# Substitutions in a minibinder against a Kribbella GntR family protein

## The starting design

The starting design is a 66-residue minibinder with three helices, the second and third of which lie against its target, a regulatory GntR family protein from Kribbella.

Target sequence: MQVEINDPRPPYAQVADGLRRAIQTGELAAGTKLPSGRELAKQWGVALMTLQKAIDQLRDEGLVYTQRGRGVFVASSDSRPPIDDLTALRETVEELRHRLEVVEERLRTGDGTST

Starting binder sequence: SRERREFRERVEELLEEIEDEEYKRYARQQFEEGLEFFEEDEFPELYEELAEHVRRRERERRRRRR

In silico complex, binder last:
């Protein structure tokens, strides 16, 4: 697998997407260890630091966890937060967009320019 | 472990060459996270990647100053 400079997705996002899919389809079963960083870097044609960013994203999503010196493991469904994945995310994004709009309106009315 | 501590110390020596404090903090964080994600026999490769990235960025920074 190779990352292309003309691809609009960053290399780490492409790797994260592939690993997420493997977890969701069960190719990487809950509680199992991911392939080593060396193996994944070779498979994807990316640096270890790129893999690190992809794995960090998956950890933020609750799909994997780390054990110091032992690697990265697929999180079990029992330890995942109970969420409606896309629906909850969309609602959160909509709330953040609304709150940002309010802040921008306050800045437009000059709150940020007065002393 | 002692190997983890020794690699951390080696990385700190590399980071001392970085003048940009923001980049130094970023590089240090990347290495520390790598220690959490990777196995000990992968630390030399992680170090070499970090060192290459640091050296390349420092060369480019010095060229711009001149």
């Amino acid at each position: 697998m190779q990352v292309e400079i003309n691809d609009p997705r960053p290399p780490y996002a492409q790797v994260a997407d592939g690993l997420r899919r493997a977890i969701q389809t069960g190719e990487l079963a809950a509680g199992t260890k991911l392939p080593s960083g060396r193996e994944l870097a070779k498979q994807w044609g990316v640096a270890l630091m790129t893999l690190q960013k992809a794995i960090d994203q998956l950890r933020d999503e609750g799909l994997v966890y780390t054990q110091r010196g032992r690697g990265v493991f697929v999180a079990s469904s029992d330890s995942r937060p109970p969420i409606d994945d896309l629906t909850a995310l969309r609602e959160t994004v909509e709330e953040l967009r609304h709150r940002l709009e309010v802040v921008e309106e306050r800045l437009r009315t000059g709150d940020g320019t007065s002393t | 472990s002692r190997e983890r501590r020794e690699f951390r110390e080696r990385v700190e020596e590399l980071l001392e060459e970085i003048e940009d404090e923001e980049y130094k903090r970023y590089a240090r964080q990347q290495f520390e996270e790598g220690l959490e994600f990777f196995e000990e026999d992968e630390f030399p490769e992680l170090y070499e990647e970090l060192a290459e990235h640091v050296r390349r960025r420092e060369r480019e920074r010095r060229r711009r100053r001149r």

The binder's second helix crosses the target helix bearing Gln52, Ile55 and Asp56. In the following loop, binder Phe38 rests against target Gly37, Leu48 and Gln52. The third helix brings Asp41, Glu42 and Glu45 up to target Arg38, and Glu49 up to the backbone of target Leu48 and Met49.

All structures and outcomes here come from computed predictions, not from measurements. Each candidate is made from and compared with the baseline, the best design so far.

## Ile18 to Val

Binder Ile18 lies in a loop and has no lasting contact with the target. Shortening it to Val is predicted to be helpful, and this candidate becomes the baseline. Val18 makes no lasting contact either, so the interface does not explain the gain.

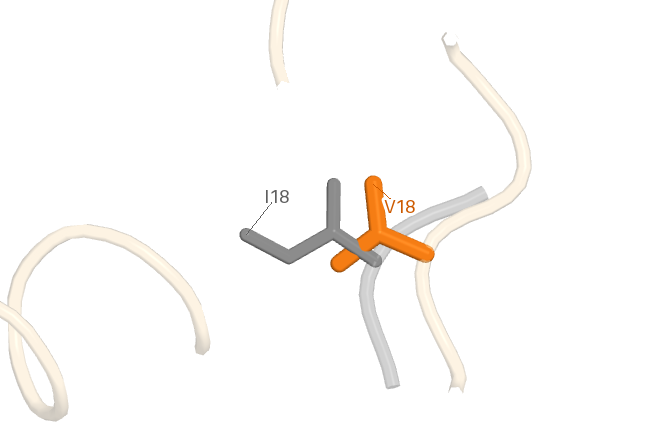
Ile18 to Val, with the old side chain gray and the new one orange; target residues, blue in other close-ups, are too distant to appear. In every panel, a dashed line is a polar contact in that particular model; some don't hold up in repeat predictions, and the text doesn't count them.

## Phe37 to Ile and Leu50 to Phe

Binder Phe37, in the second helix, spreads over target Gln52, Ile55, Asp56, Arg59 and Thr66, while Leu50, in the third, touches target Met49. Together, Ile37 and Phe50 are expected to enhance affinity, and both are carried forward.

Ile37 covers only Gln52 and Ile55, and Phe50 stays on Met49. Binder Leu46 and His53 now reach target Leu48 and Met49, respectively, although Gly34 loses its backbone hydrogen bond to Gln52. Better nonpolar packing along the third helix may account for the gain, but neither substitution can be credited alone.

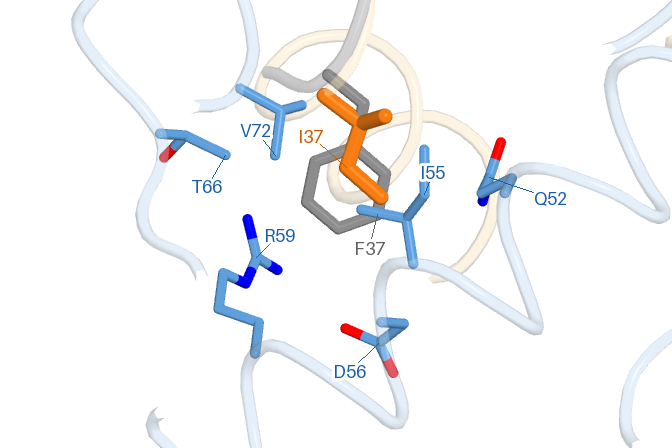
Phe37 to Ile beside target Gln52, Ile55, Asp56, Arg59, Thr66 and Val72.

## Asp41 to Pro

Early in the third helix, binder Asp41 forms a backbone hydrogen bond to target Arg38. Pro here is computed to be unfavorable and is dropped. The hydrogen bond survives and binder Glu36 meets target Arg68, but Leu46 comes away from target Leu48. The rigid ring may shift the helix, and removing a negative charge near Arg38 may add to the cost.

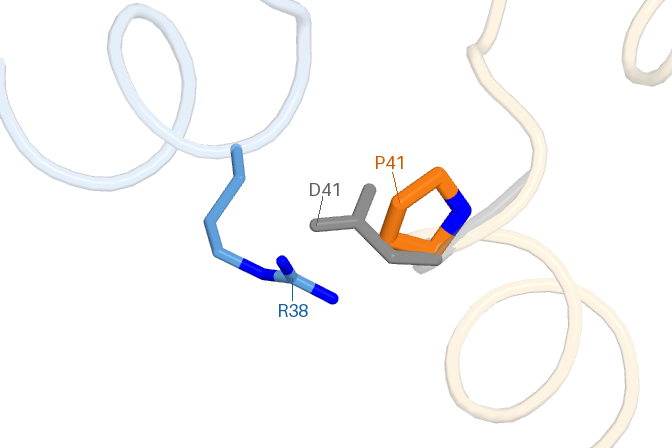
Asp41 to Pro near target Arg38, with the old binder overlaid on the new pose.

## Ile37 to Arg and His53 to Gly

Binder Ile37 sits against target Gln52 and Ile55, and His53, in the third helix, against Met49. With Arg and Gly in their places, predicted affinity is much lower, and the baseline stands.

The binder can no longer be placed reliably, so any explanation rests on general chemistry. Arg would bring a positive charge onto nonpolar Ile55, near target Arg59, while Gly removes a packing side chain and tends to loosen helices.

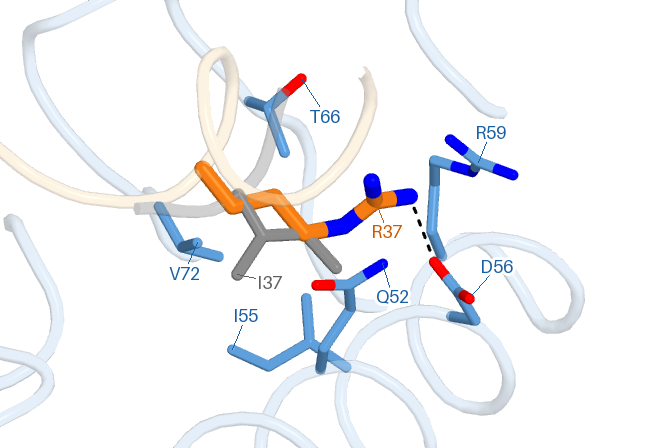
Ile37 to Arg, with target residues including Gln52, Ile55 and Arg59.

## Gln30 to Phe and Glu49 to Arg

Binder Gln30, in the second helix, has a backbone hydrogen bond to target Gln52. Glu49 lies against target Ala47, Leu48 and Met49 and hydrogen-bonds to the backbone of Leu48 and Met49. The pair of substitutions is expected to reduce affinity sharply and is set aside.

No dependable model of the complex emerges. A carboxylate suits the exposed backbone NH groups at the start of a helix, and the Arg side chain cannot accept their hydrogen bonds. That makes position 49 a plausible cause, though it is not tested alone.

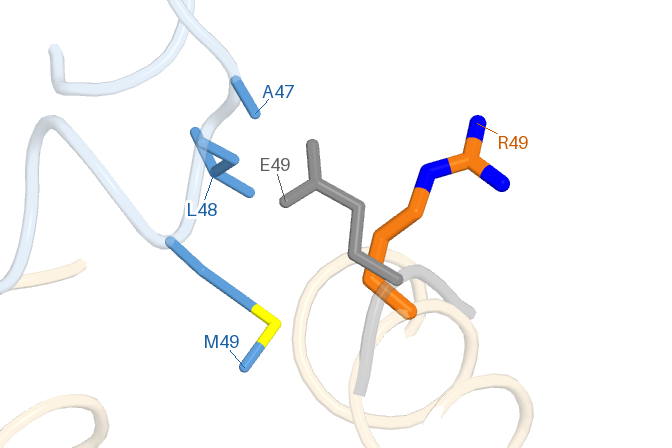
Glu49 to Arg beside target Ala47, Leu48 and Met49.

## Arg4 to Ala and Gly34 to Asp

Binder Arg4, in the first helix, grazes target Arg68 and Gly69, and Gly34, in the second, just reaches Gln52. This candidate is computed to be strongly unfavorable and is not kept.

Ala4 has no persistent contact. Asp34 presses against Gln52, while binder Gln30 loses its backbone hydrogen bond to that residue and Phe50 leaves target Met49. A side chain at position 34 may wedge apart helices that Gly allows to approach closely.

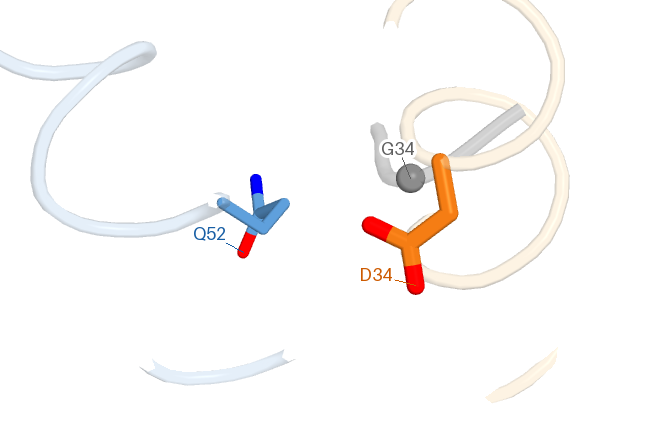
Gly34 to Asp next to target Gln52.

## Ile37 to Tyr and Glu42 to Met

Binder Ile37 contacts target Gln52 and Ile55, while Glu42 lies against target Gly37 and Arg38 and hydrogen-bonds to their backbone. Predicted affinity is lower with Tyr37 and Met42, so neither is retained.

Tyr37 extends to target Thr66 and Val72 and hydrogen-bonds to Asp56 and Arg59, and binder Gln30 and Gly34 gain hydrogen bonds to Gln52. Met42 touches Gly37, Arg38 and Leu48 but lacks the backbone bonds, and binder Glu49 stops packing against Met49. The losses may outweigh the gains, or the polar ring may fit poorly. Added contacts do not guarantee a better prediction.

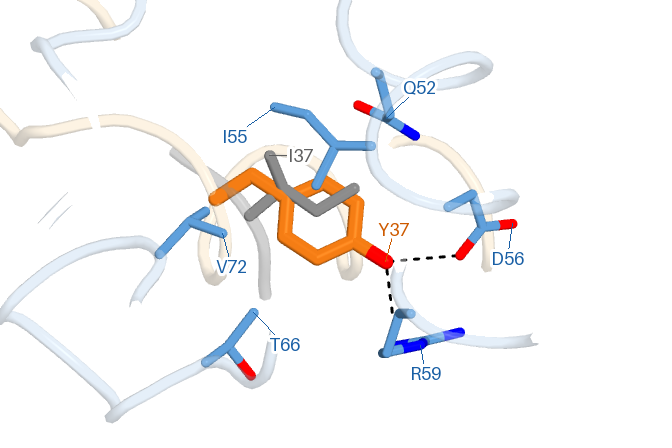
Ile37 to Tyr among target Gln52, Ile55, Asp56, Arg59, Thr66 and Val72.

## Gly34 to Asn

Binder Gly34, which only brushes target Gln52, now changes alone. Asn is predicted to be very harmful, and Gly stays. Like Asp, Asn34 leans on Gln52, and the backbone hydrogen bond from binder Gln30 disappears. Seeing the same pattern with a neutral side chain suggests that the difficulty is bulk more than charge.

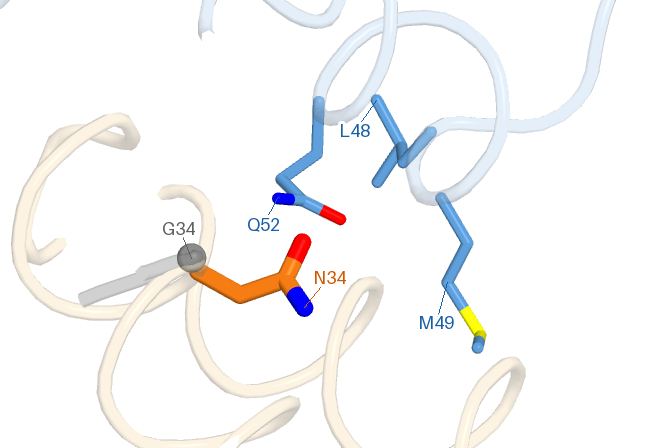
Gly34 to Asn with target Leu48, Met49 and Gln52.

## Gln30 to Glu and Glu36 to Ala

In the second helix, binder Gln30 bonds through its backbone to target Gln52, and Glu36 lightly touches Arg59 and Thr66. The substitutions are predicted to be harmless but bring no clear gain, so the baseline is unchanged.

Glu30 keeps the backbone bond, binder Gly34 regains its own to Gln52, and Ala36 skims Thr66. Neither original side chain appears essential in this setting.

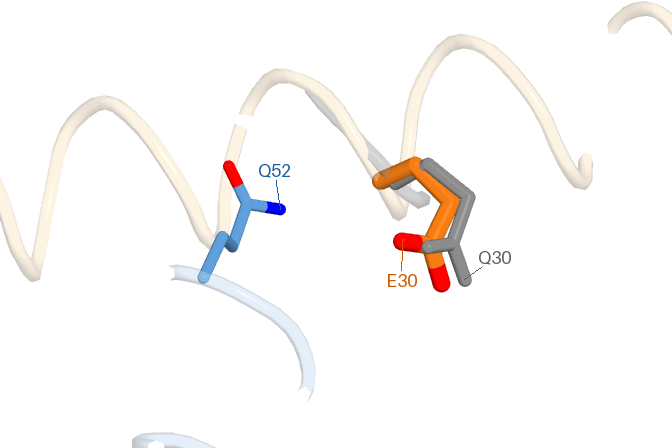
Gln30 to Glu beside target Gln52.

## Glu36 to Gln and Asp41 to Asn

Two binder acids become amides: Glu36, at the edge of target Arg59 and Thr66, and Asp41, with its backbone bond to Arg38. The result is computed to be highly unfavorable and is discarded.

There is no trustworthy binding arrangement to inspect. Weaker attraction to the target's arginines is a possible cause. However, Ala36 is tolerated and Pro41 costs less, so the loss of either charge alone does not readily explain so large a drop.

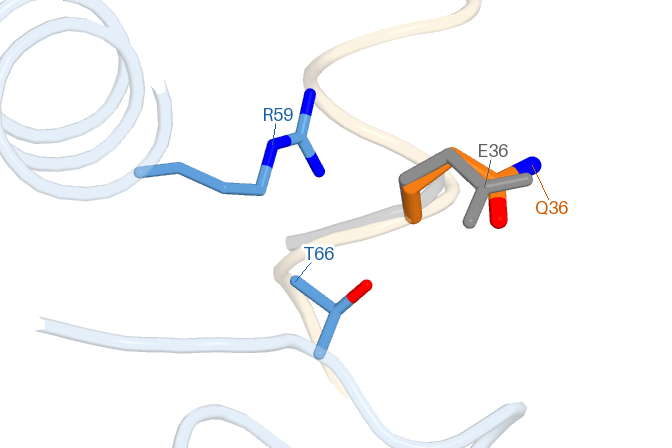
Glu36 to Gln near target Arg59 and Thr66, with the candidate overlaid on the baseline's pose.

## Glu39 to Asp and His53 to Phe

Binder Glu39, in the loop between the contacting helices, forms a salt bridge with target Lys33, and His53 rests on Met49. Predicted affinity is about the same after both substitutions, and the baseline is retained.

The shorter Asp39 makes only glancing contact with Lys33 and Ser36, while Phe53 still covers Met49. The salt bridge seems to contribute little, unless Phe53 offsets its loss.

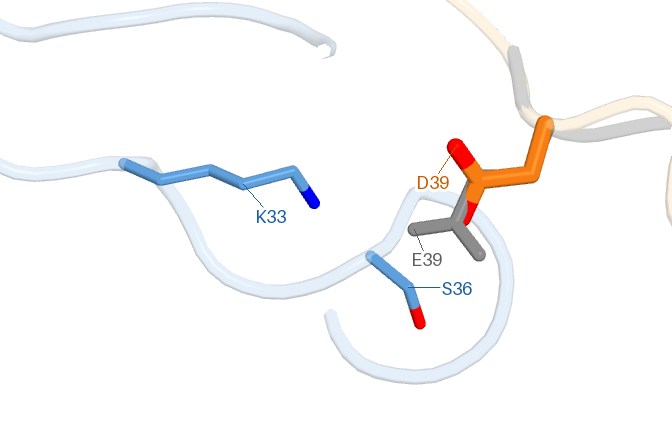
Glu39 to Asp near target Lys33 and Ser36, with the old binder overlaid on the new pose.

## Ile37 to Phe and Glu49 to Tyr

Binder Ile37, on target Gln52 and Ile55, reverts to Phe, and Tyr replaces Glu49, which holds the backbone of target Leu48 and Met49. This combination is expected to reduce affinity greatly and is rejected.

The binder's placement becomes uncertain. Since the starting design accommodates Phe37, suspicion falls mainly on Tyr49, whose bulky ring is a poor stand-in for a carboxylate. That reading agrees with the Arg49 candidate, though both include a second substitution.

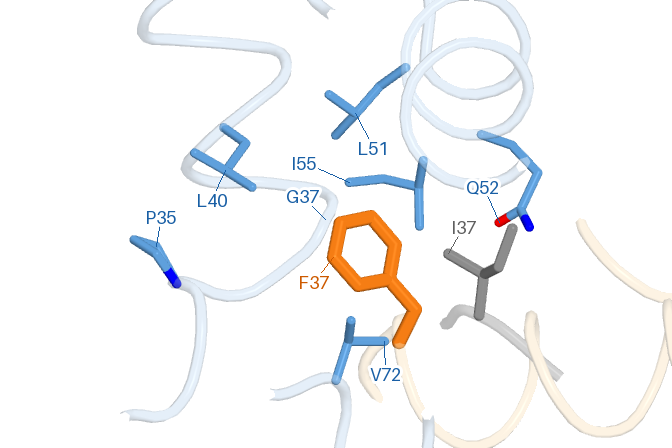
Ile37 to Phe amid target residues including Leu51, Gln52, Ile55 and Val72.

## Glu42 to Ala and His53 to Ala

Binder Glu42 hydrogen-bonds to the backbone of target Gly37 and Arg38, and His53 touches Met49. Trimming both to Ala is computed to be roughly neutral, leaving the baseline in place.

Ala42 scarcely reaches Arg38 and Leu48, Ala53 still meets Met49, and binder Glu45 gains contact with Leu48. Glu42's hydrogen bonds thus look dispensable. Their loss alone is unlikely to explain the earlier result with Tyr37 and Met42.

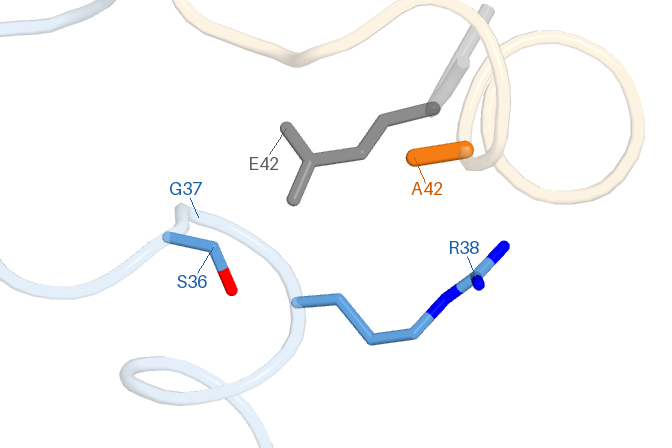
Glu42 to Ala beside target Ser36, Gly37 and Arg38.

## Glu42 to His and Glu45 to Leu

Both binder glutamates engage target Arg38, Glu42 at its backbone and Glu45 through a salt bridge. With His42 and Leu45, predicted affinity is far lower, and the candidate goes no further.

The complex cannot be modelled with confidence. Because Ala42 is tolerated, the likelier causes are the loss of Glu45's charge, the removal of both neighboring acids at once, or crowding by the His ring.

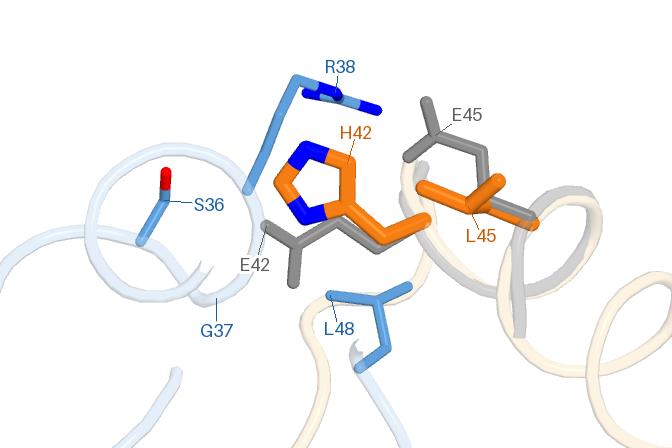
Glu42 to His and Glu45 to Leu near target Ser36, Gly37, Arg38 and Leu48, with the candidate overlaid on the baseline's pose.

## Gln30 to Phe and Glu33 to Ser

Binder Gln30 offers a backbone hydrogen bond to target Gln52. A turn along the second helix, Glu33 sits close to the like charge of target Asp56. Phe30 and Ser33 together are computed to be favorable, and both enter the baseline.

Phe30 keeps the backbone bond and lays its ring against target Met49, Gln52 and Lys53. Ser33 hydrogen-bonds to Asp56 and Arg59. Binder Ile37 trades Gln52 for Val72, and Glu45 picks up target Leu48. Added packing and relief of repulsion may both contribute. Phe30's presence here also points to Arg49 as the liability in their earlier pairing.

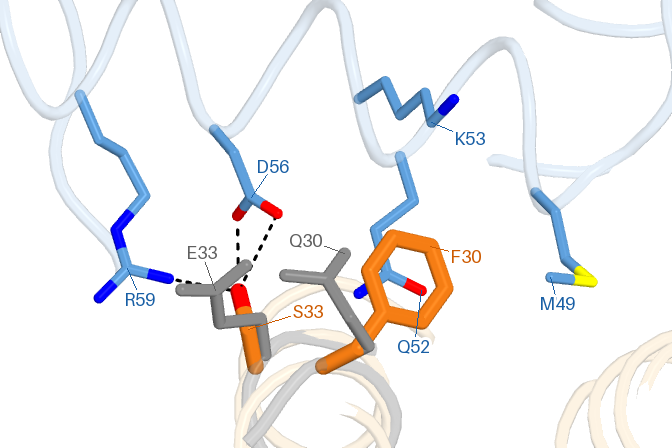
Gln30 to Phe and Glu33 to Ser with target Met49, Gln52, Lys53, Asp56 and Arg59, the old binder overlaid on the new pose.

## Glu45 to Asp and Glu60 to Asn

Binder Glu45 pairs with target Arg38 and touches Leu48, whereas Glu60, farther along the third helix, has no stable partner on the target. Predicted affinity is essentially unchanged, and the substitutions are not adopted. Asp45 loses Leu48 but keeps the salt bridge, which suggests that charge matters more here than length. Asn60 remains off the interface.

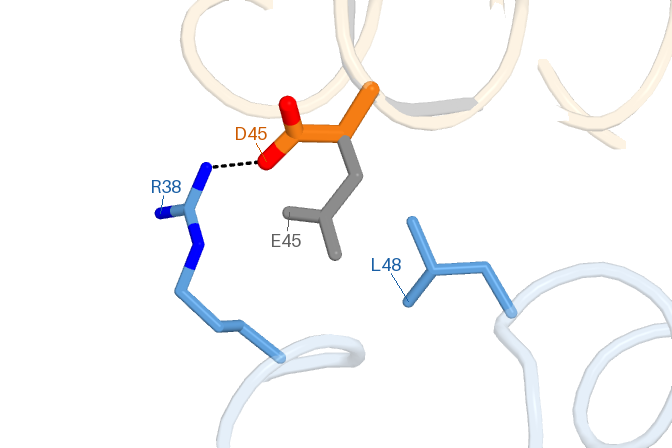
Glu45 to Asp near target Arg38 and Leu48, with the old binder overlaid on the new pose.

## The final design

The best design carries Ile18 to Val, Gln30 to Phe, Glu33 to Ser, Phe37 to Ile and Leu50 to Phe. Its predicted affinity is far higher than that of the starting design, and its interface is modelled with confidence.

Final binder sequence: SRERREFRERVEELLEEVEDEEYKRYARQFFESGLEIFEEDEFPELYEEFAEHVRRRERERRRRRR

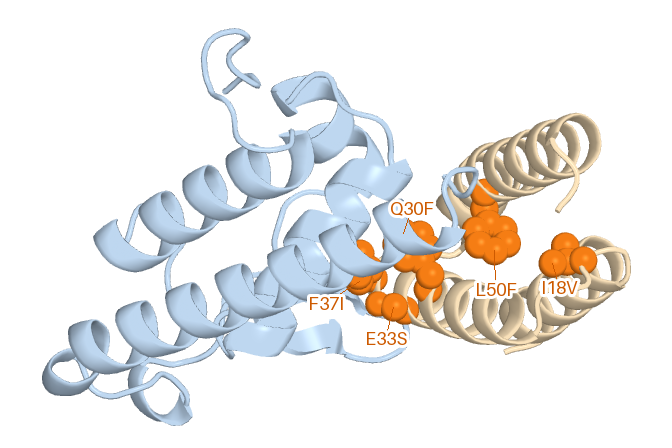
The final complex, with the target pale blue, the binder pale orange and the side chains that differ from the start as orange spheres.

## What this target wants from a binder

The predictions favor nonpolar cover over target Leu48, Met49, Ile55 and Val72. The binder supplies it with aromatic rings at positions 30, 38 and 50, Leu at 46 and a compact, branched side chain at 37. Support for Phe30, Ile37 and Phe50 comes from paired substitutions, while Phe38 and Leu46 are never varied.

Around this patch, the predictions favor Glu at binder position 49 for the backbone of target Leu48 and Met49, acids at 41 and 45 near target Arg38, and a small, neutral, polar residue at 33 facing target Asp56 and Arg59. Binder positions 36, 39, 42 and 53 each tolerate a smaller side chain in at least one pairing.

The clearest thing to avoid is added bulk at binder position 34, where Gly appears to leave room for target Gln52. With less certainty, the predictions also argue against Arg or Tyr at 37 or 49, Pro at 41, Gly at 53, and neutralizing pairs of acids that face the target's arginines.